# Mutational analysis of a nanobody designed against a Pseudomonas nucleotidyltransferase domain protein

A helical arginine, set beside a glutamate and near a hydrophobic patch, marked the site on the target, a nucleotidyltransferase domain-containing protein from Pseudomonas. All structures were modelled, and every effect on binding came from a computed interface score rather than a measurement.

Target sequence: MINSYKEDLSYKEDLLIYGFGSYFNGRTEFQDIDLLIVHDNTDEKSCTFAIKLKEIFSTQINDAHISILSKKEVMQLDFIRKSKSILIGSVSSNAMSIEAIAIREKIIGQHPAPSRNTHNVEM

Starting nanobody (VHH): QVQLVESGGGLVQPGGRLRLSCAASGFDFDLAIMQWYRQSPGTERELVAAIALIFGIPDYGDSVKGRFTISRDNAKTTVYLEMNSLKPEDTATYYCSAPKGNNEYWGRGTQVTVSS

This is the structural model for those sequences.
């Protein structure tokens, strides 16, 4: 009998992060950063993982407009092709913090700010 | 107004222990990705440990895995870096960092020196 409850440290899911819209199509005029989080599973852990990542990105990427779809929904809507989404990267459930940092840096680096050293400490 | 204040650095012998603290304010602590970096003169800044507090599972740089532990006290909005089995190569200035919006916020750093 498999234990029906556990916090599974071996649980593995990759969330795929796509960018679409004007921010990612080379235009210099944009208002929003359009992002898509794609998850494969539909269980509670998968949905919670995607929602928490959306909450993180919403606070750490200005003007982000973030949607969540399952892989099935992406295929049914033909979303990636129709939106001309580009894959930015993935965030795995066992390396969430490092990979989320890397994805955020890639997103912000599409339109580099004048300086990254202007925060509360001069380095 | 974001503030990050590190403390707990010092001089310690090889094999010793230290505990660094980073007191944080000015952002939603639960949604933070709190990070520890270190830098020695003449080197690039190296990620030591990170935790997205809402997820709770930390990540570590390869050179410190098994020796360092990141933890938190949500009531004090503080993260800690517990450093064990310290080596001379751990000598560096240690910085606490967190992103908010499109910016990276950094503390002033605390010096750790491991020397016999």
């Amino acid at each position: 009998m498999i234990n029906s409850y556990k916090e599974d440290l071996s649980y593995k899911e990759d969330l795929l992060i796509y960018g679409f819209g004007s921010y990612f199509n080379g235009r210099t005029e944009f208002q929003d950063i359009d992002l898509l989080i794609v998850h494969d599973n539909t269980d509670e852990k998968s949905c919670t993982f995607a929602i928490k990542l959306k909450e993180i990105f919403s606070t750490q990427i200005n003007d982000a407009h973030i949607s969540i779809l399952s892989k099935k929904e992406v295929m049914q809507l033909d979303f990636i092709r129709k939106s001309k989404s580009i894959l930015i990267g993935s965030v795995s459930s066992n390396a969430m913090s490092i990979e989320a940092i890397a994805i955020r840096e890639k997103i912000i680096g599409q339109h580099p700010a004048p300086s990254r050293n202007t925060h509360n400490v001069e380095m | 107004q974001v503030q990050l204040v590190e403390s707990g650095g010092g001089l310690v012998q090889p094999g010793g222990r230290l505990r660094l603290s980073c007191a944080a304010s000015g952002f939603d602590f639960d949604l933070a990705i709190m990070q520890w970096y270190r830098q020695s003169p003449g080197t690039e800044r190296e990620l030591v440990a990170a935790i997205a507090l809402i997820f709770g599972i930390p990540d570590y740089g390869d050179s410190v895995k098994g020796r360092f532990t990141i933890s938190r006290d949500n009531a004090k909005t503080t993260v800690y870096l517990e450093m064990n089995s310290l080596k001379p190569e751990d000598t560096a200035t240690y910085y606490c960092s967190a992103p908010k919006g499109n910016n990276e916020y950094w503390g002033r750093g605390t010096q750790v020196t491991v020397s016999s």

Numbering was sequential along each chain, not by an antibody scheme. In the starting model, the binder's CDR3 lay against that arginine, target Arg104, while CDR2 covered the patch around target Ile56 and Met96. Each round mutated the template, meaning the best design so far.

## 1. I51S

The CDR2 mutation I51S was inferior by the score. Binder Ile51 had only grazed target Ser97, yet the serine variant could not be placed reliably. Contacts did not explain this, although the isoleucine may have supported the loop from within.

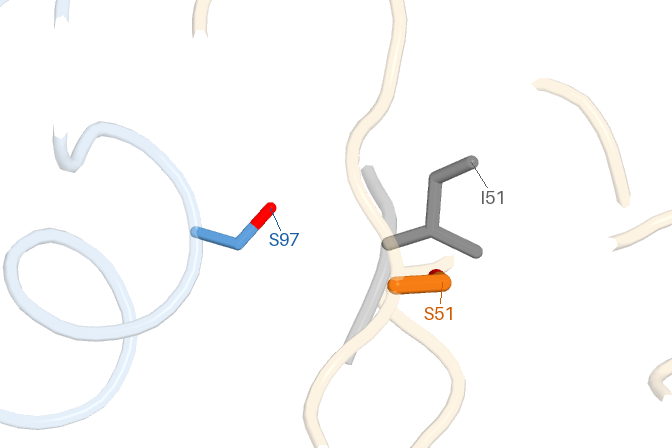
I51S beside target Ser97, with the old side chain in gray, the new one in orange and the target in blue. In every panel, a dashed line is a polar contact in that particular model; the discussion ignores those that don't recur across predictions.

## 2. P99L and N102R

Together, P99L and N102R in CDR3 were computed to be strongly unfavorable. Binder Pro99 had rested on target Gln60 and Arg104, while binder Asn102 had touched target Asn62 and Ile108 and hydrogen-bonded to the Asn62 backbone. The variant gave no dependable model, and neither mutation could be blamed individually.

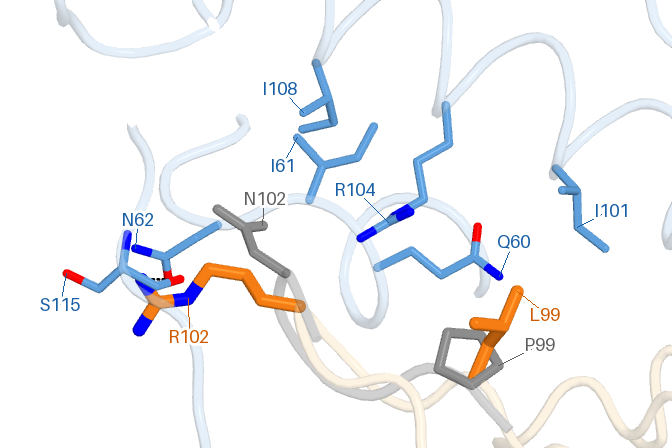
P99L and N102R among target residues including Gln60, Asn62, Arg104 and Ile108.

## 3. N102I and Y105R

The CDR3 pair N102I and Y105R was far inferior by the score. Isoleucine could not reproduce the side-chain hydrogen bond from binder Asn102 to target Asn62, and arginine replaced a ring that had leaned on target His119. Either loss might have mattered, but the variant's position was uncertain.

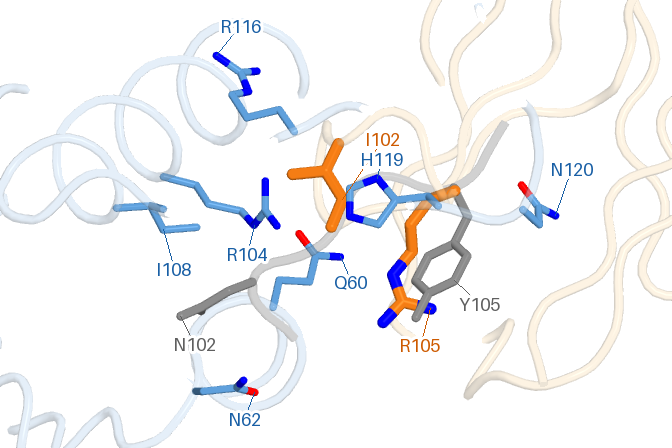
N102I and Y105R overlaid on the template's pose, near target Asn62, Ile108 and His119.

## 4. I33Q and N103Y

Combining I33Q in CDR1 with N103Y in CDR3 was computed to be highly unfavorable. Binder Ile33 had fitted against target Ile56, Gln60 and Ile101. Binder Asn103 had touched target His119 and made a backbone hydrogen bond to target Arg104. No convincing complex emerged. A polar amide between target isoleucines was a plausible cost, though it was not tested alone.

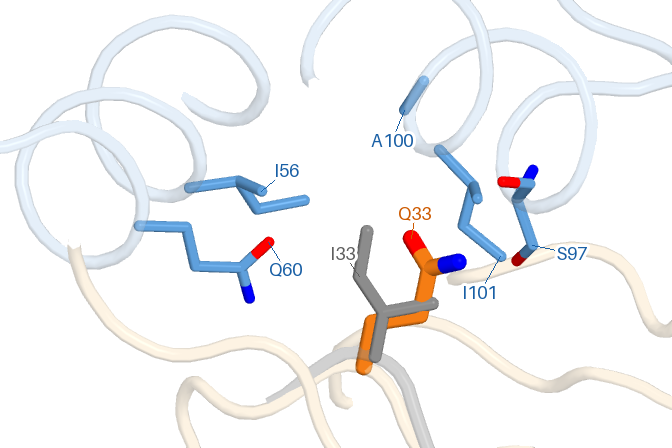
I33Q superimposed on the template's pose, with target Ile56, Gln60 and Ile101.

## 5. F55V

By the score, F55V in CDR2 was far inferior. The ring of binder Phe55 had spanned target Phe49, Lys52, Leu53, Ile56 and Met96. The variant lacked a reliable placement, probably because valine was too short to cover this largely nonpolar surface.

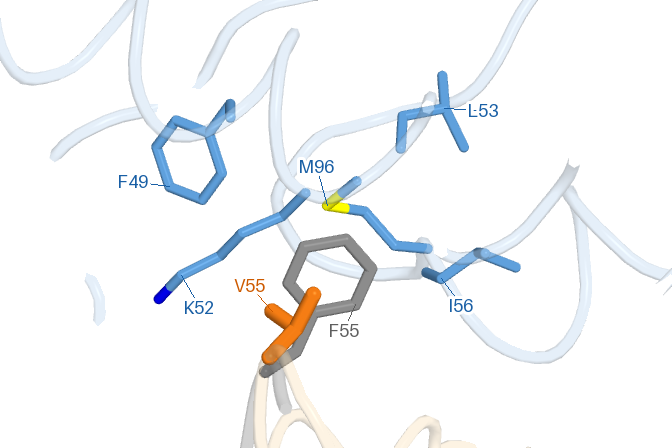
F55V facing target Phe49, Lys52, Leu53, Ile56 and Met96.

## 6. L31P and Y105R

L31P in CDR1, joined with Y105R, was computed to be very unfavorable. Binder Leu31 had contacted target Thr59 and formed a backbone hydrogen bond to target Gln60. Proline may have distorted that loop, or losing the tyrosine beside target His119 may have hurt. The model was too uncertain to decide.

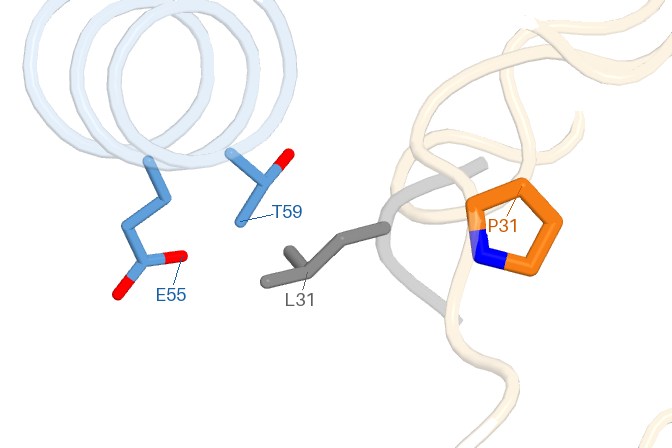
L31P laid onto the template's pose, beside target Glu55 and Thr59.

## 7. F55L and P99L

The double mutation F55L and P99L was inferior by the score. Leucines replaced both the binder's aromatic ring on the hydrophobic patch and its proline against target Gln60 and Arg104. The new contacts could not be assigned with confidence, nor the two effects separated.

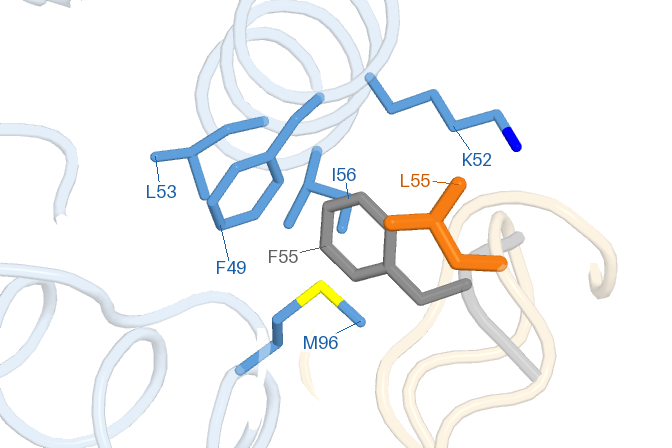
F55L overlaid on the template's pose, near target Phe49, Ile56 and Met96.

## 8. F55W

F55W was about level by the score, so the template kept phenylalanine. The binder's tryptophan retained contact with target Lys52, Leu53, Ile56 and Met96, while trading Phe49 for Ser97 and Ala100. A larger aromatic ring apparently covered the patch comparably well.

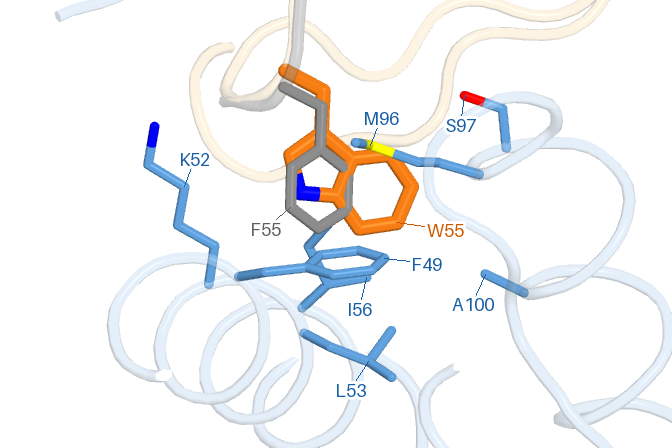
F55W among target residues including Phe49, Ile56, Met96, Ser97 and Ala100.

## 9. E104Q

E104Q in CDR3 was computed to be strongly favorable, and this variant became the template. Binder Glu104 had formed a salt bridge with target Arg104 but also sat near the like charge of target Glu105. Neutral glutamine hydrogen-bonded to the arginine instead, suggesting that relief of repulsion outweighed the lost ion pair. The nanobody also shifted, and its Ile33 lost contact with target Gln60.

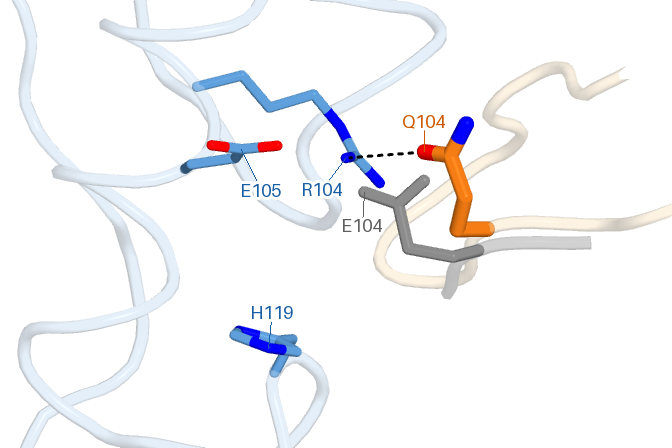
E104Q beside target Arg104, Glu105 and His119.

## 10. I33N

The CDR1 mutation I33N was far inferior by the score. In the template, binder Ile33 lay against target Ile56, Ser97 and Ile101, whereas the variant found no trustworthy arrangement. As a single change, it supported the inference that this spot suited a nonpolar side chain.

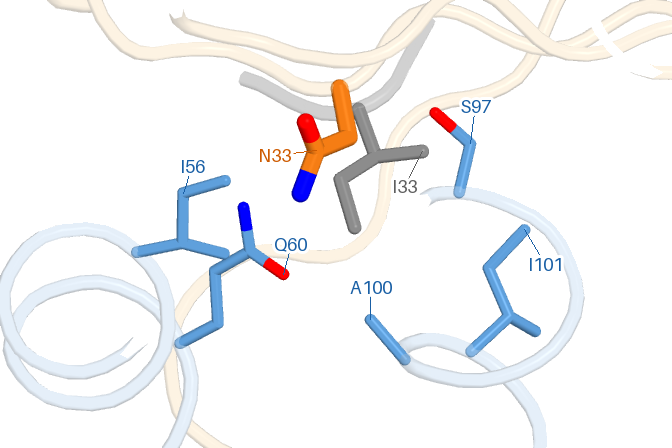
I33N superimposed on the template's pose, with target Ile56, Ser97 and Ile101.

## 11. A52V

A52V in CDR2 was computed to be highly unfavorable. Valine kept the alanine's backbone hydrogen bond to target Ser97 and added packing against target Ile56 and Ser97. However, binder Ile33 exchanged target Ser97 for Gln60, and binder Ile54 lost its backbone hydrogen bond to target Lys52. The extra bulk may have displaced its neighbors in this template.

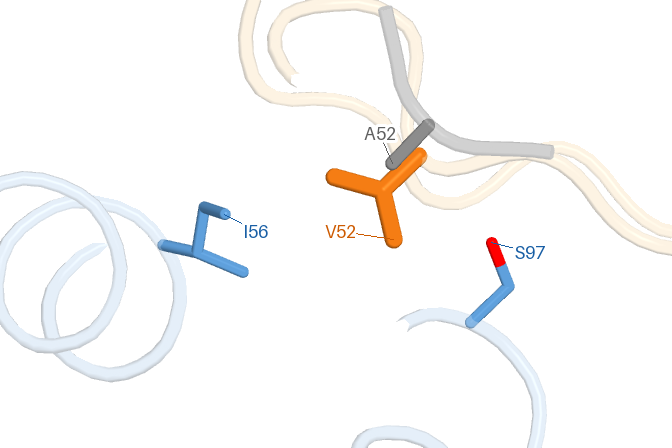
A52V next to target Ile56 and Ser97.

## 12. P99L

P99L alone was far inferior by the score. Binder Pro99 had contacted target Gln60 and Arg104, and the leucine variant could not be positioned reliably. In this background, proline's rigidity may have helped shape CDR3.

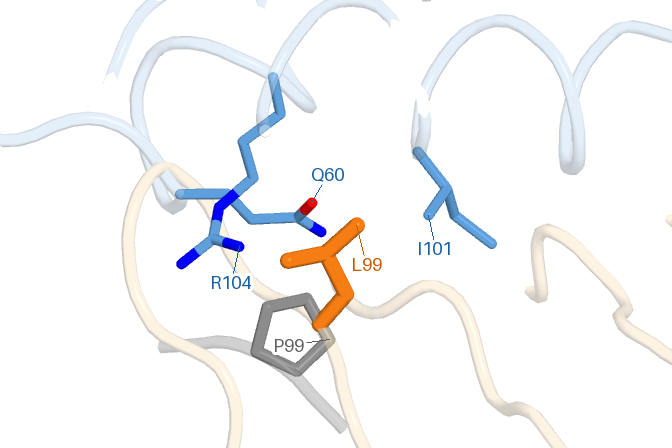
P99L laid onto the template's pose, near target Gln60, Ile101 and Arg104.

## 13. L53I and P99L

L53I in CDR2, combined with P99L, was superior by the score, and both joined E104Q in the template. Binder Leu99 met target Gln60 and Arg104, as proline had, while binder position 53 made no consistent contact before or after. Target Arg104 gained a backbone hydrogen bond from binder Asn102 and lost its bond with binder Gln104. Binder Ile54 gave up its backbone bond to target Lys52 and its contact with target Ile56.

Comparison with round 12 showed that L53I made the difference when Leu99 was present. Direct contacts did not explain why, although the branched isoleucine might have altered how the loops sat.

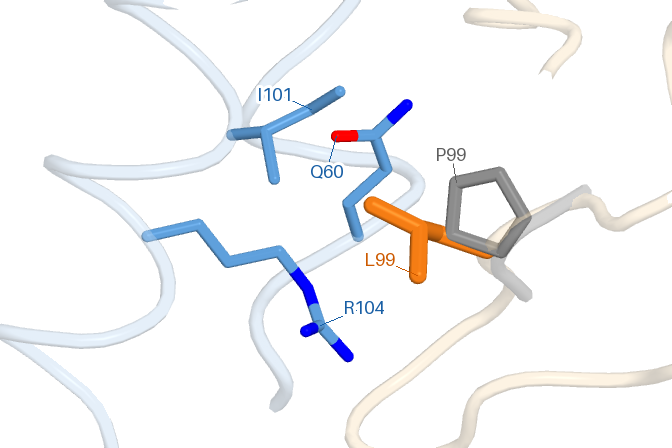
P99L with target Gln60, Ile101 and Arg104.

## 14. A52V

On the updated template, A52V was computed to be roughly neutral and was not retained. Valine kept the backbone bond to target Ser97 and touched target Met96 and Ser97. Binder Asp59 gained a hydrogen bond and packing with that serine, while binder Phe55 lost target Ile56. The Ile54 bond broken in round 11 was already absent, which perhaps made valine less costly here.

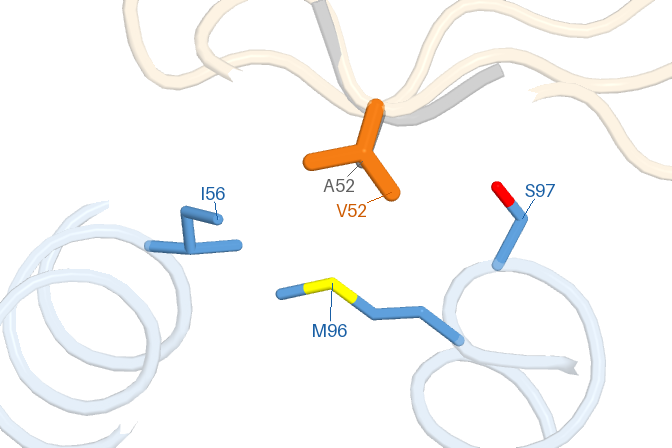
A52V near target Ile56, Met96 and Ser97.

## 15. I33N and N103G

Paired with N103G, I33N was far inferior by the score. Binder Asn103 had only brushed target Arg104 and Arg116, whereas binder Ile33 had packed against target Ile56, Ser97 and Ile101. The variant's placement was doubtful. Round 10 suggested that I33N could suffice for the loss, though glycine's flexibility may have contributed.

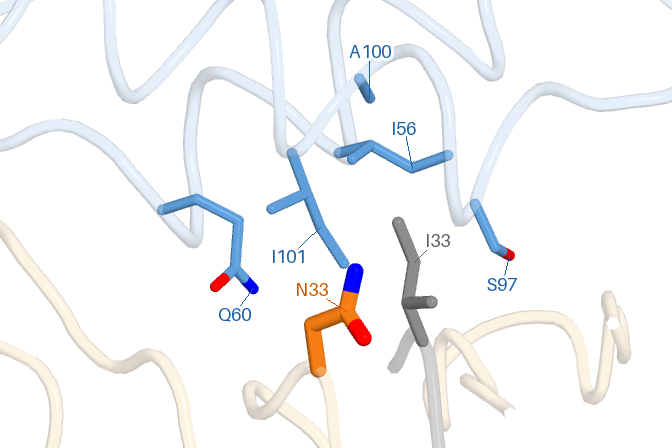
I33N among target residues including Ile56, Ser97 and Ile101.

## 16. F55D

F55D was computed to be strongly unfavorable. Binder Phe55 had engaged target Tyr5, Phe49, Lys52, Ile56 and Met96, while aspartate made only a salt bridge with Lys52. That ion pair apparently could not replace broad nonpolar packing.

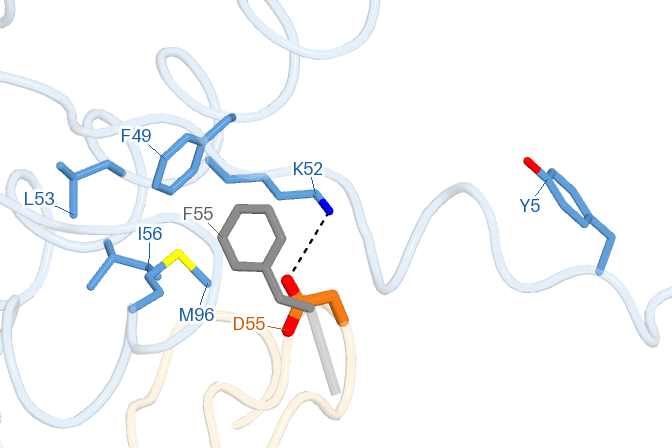
F55D facing target residues including Tyr5, Phe49, Lys52, Ile56 and Met96.

## The final design and the target's preferences

The best design came from round 13 and carried L53I, P99L and E104Q. It was far superior to the start by the score, with a confidently predicted interface.

Final sequence: QVQLVESGGGLVQPGGRLRLSCAASGFDFDLAIMQWYRQSPGTERELVAAIAIIFGIPDYGDSVKGRFTISRDNAKTTVYLEMNSLKPEDTATYYCSALKGNNQYWGRGTQVTVSS

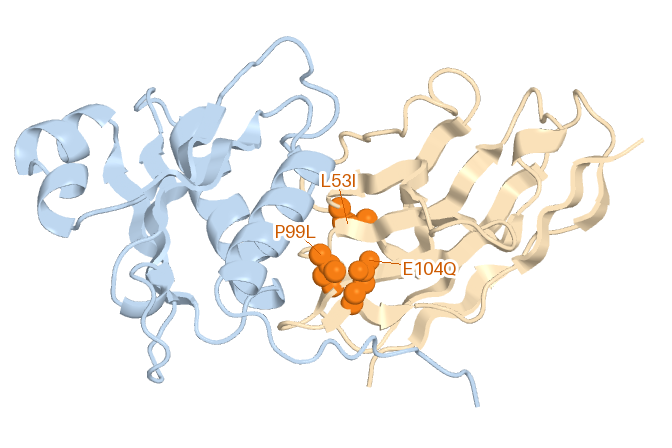
The final complex, with the target in pale blue, the binder in pale orange and the side chains changed by L53I, P99L and E104Q as orange spheres.

The predictions favored an aromatic ring at binder position 55 against target Lys52, Ile56 and Met96, and nonpolar isoleucine at position 33 against target Ile56 and Ile101. Hydrogen bonds flanked this core: binder Asp59 reached the backbone of target Ser97 and Ile98, binder Gly101 bonded to target Thr59 and Arg104, and binder Asn102 to target Asn62 and Arg104. Neutral glutamine was preferred at binder position 104, and leucine at 99 was favored only alongside Ile53.

The predictions argued against small or charged residues at binder position 55, polar amides at 33 and a negative charge near target Glu105. Extra bulk at binder position 52 was at best neutral.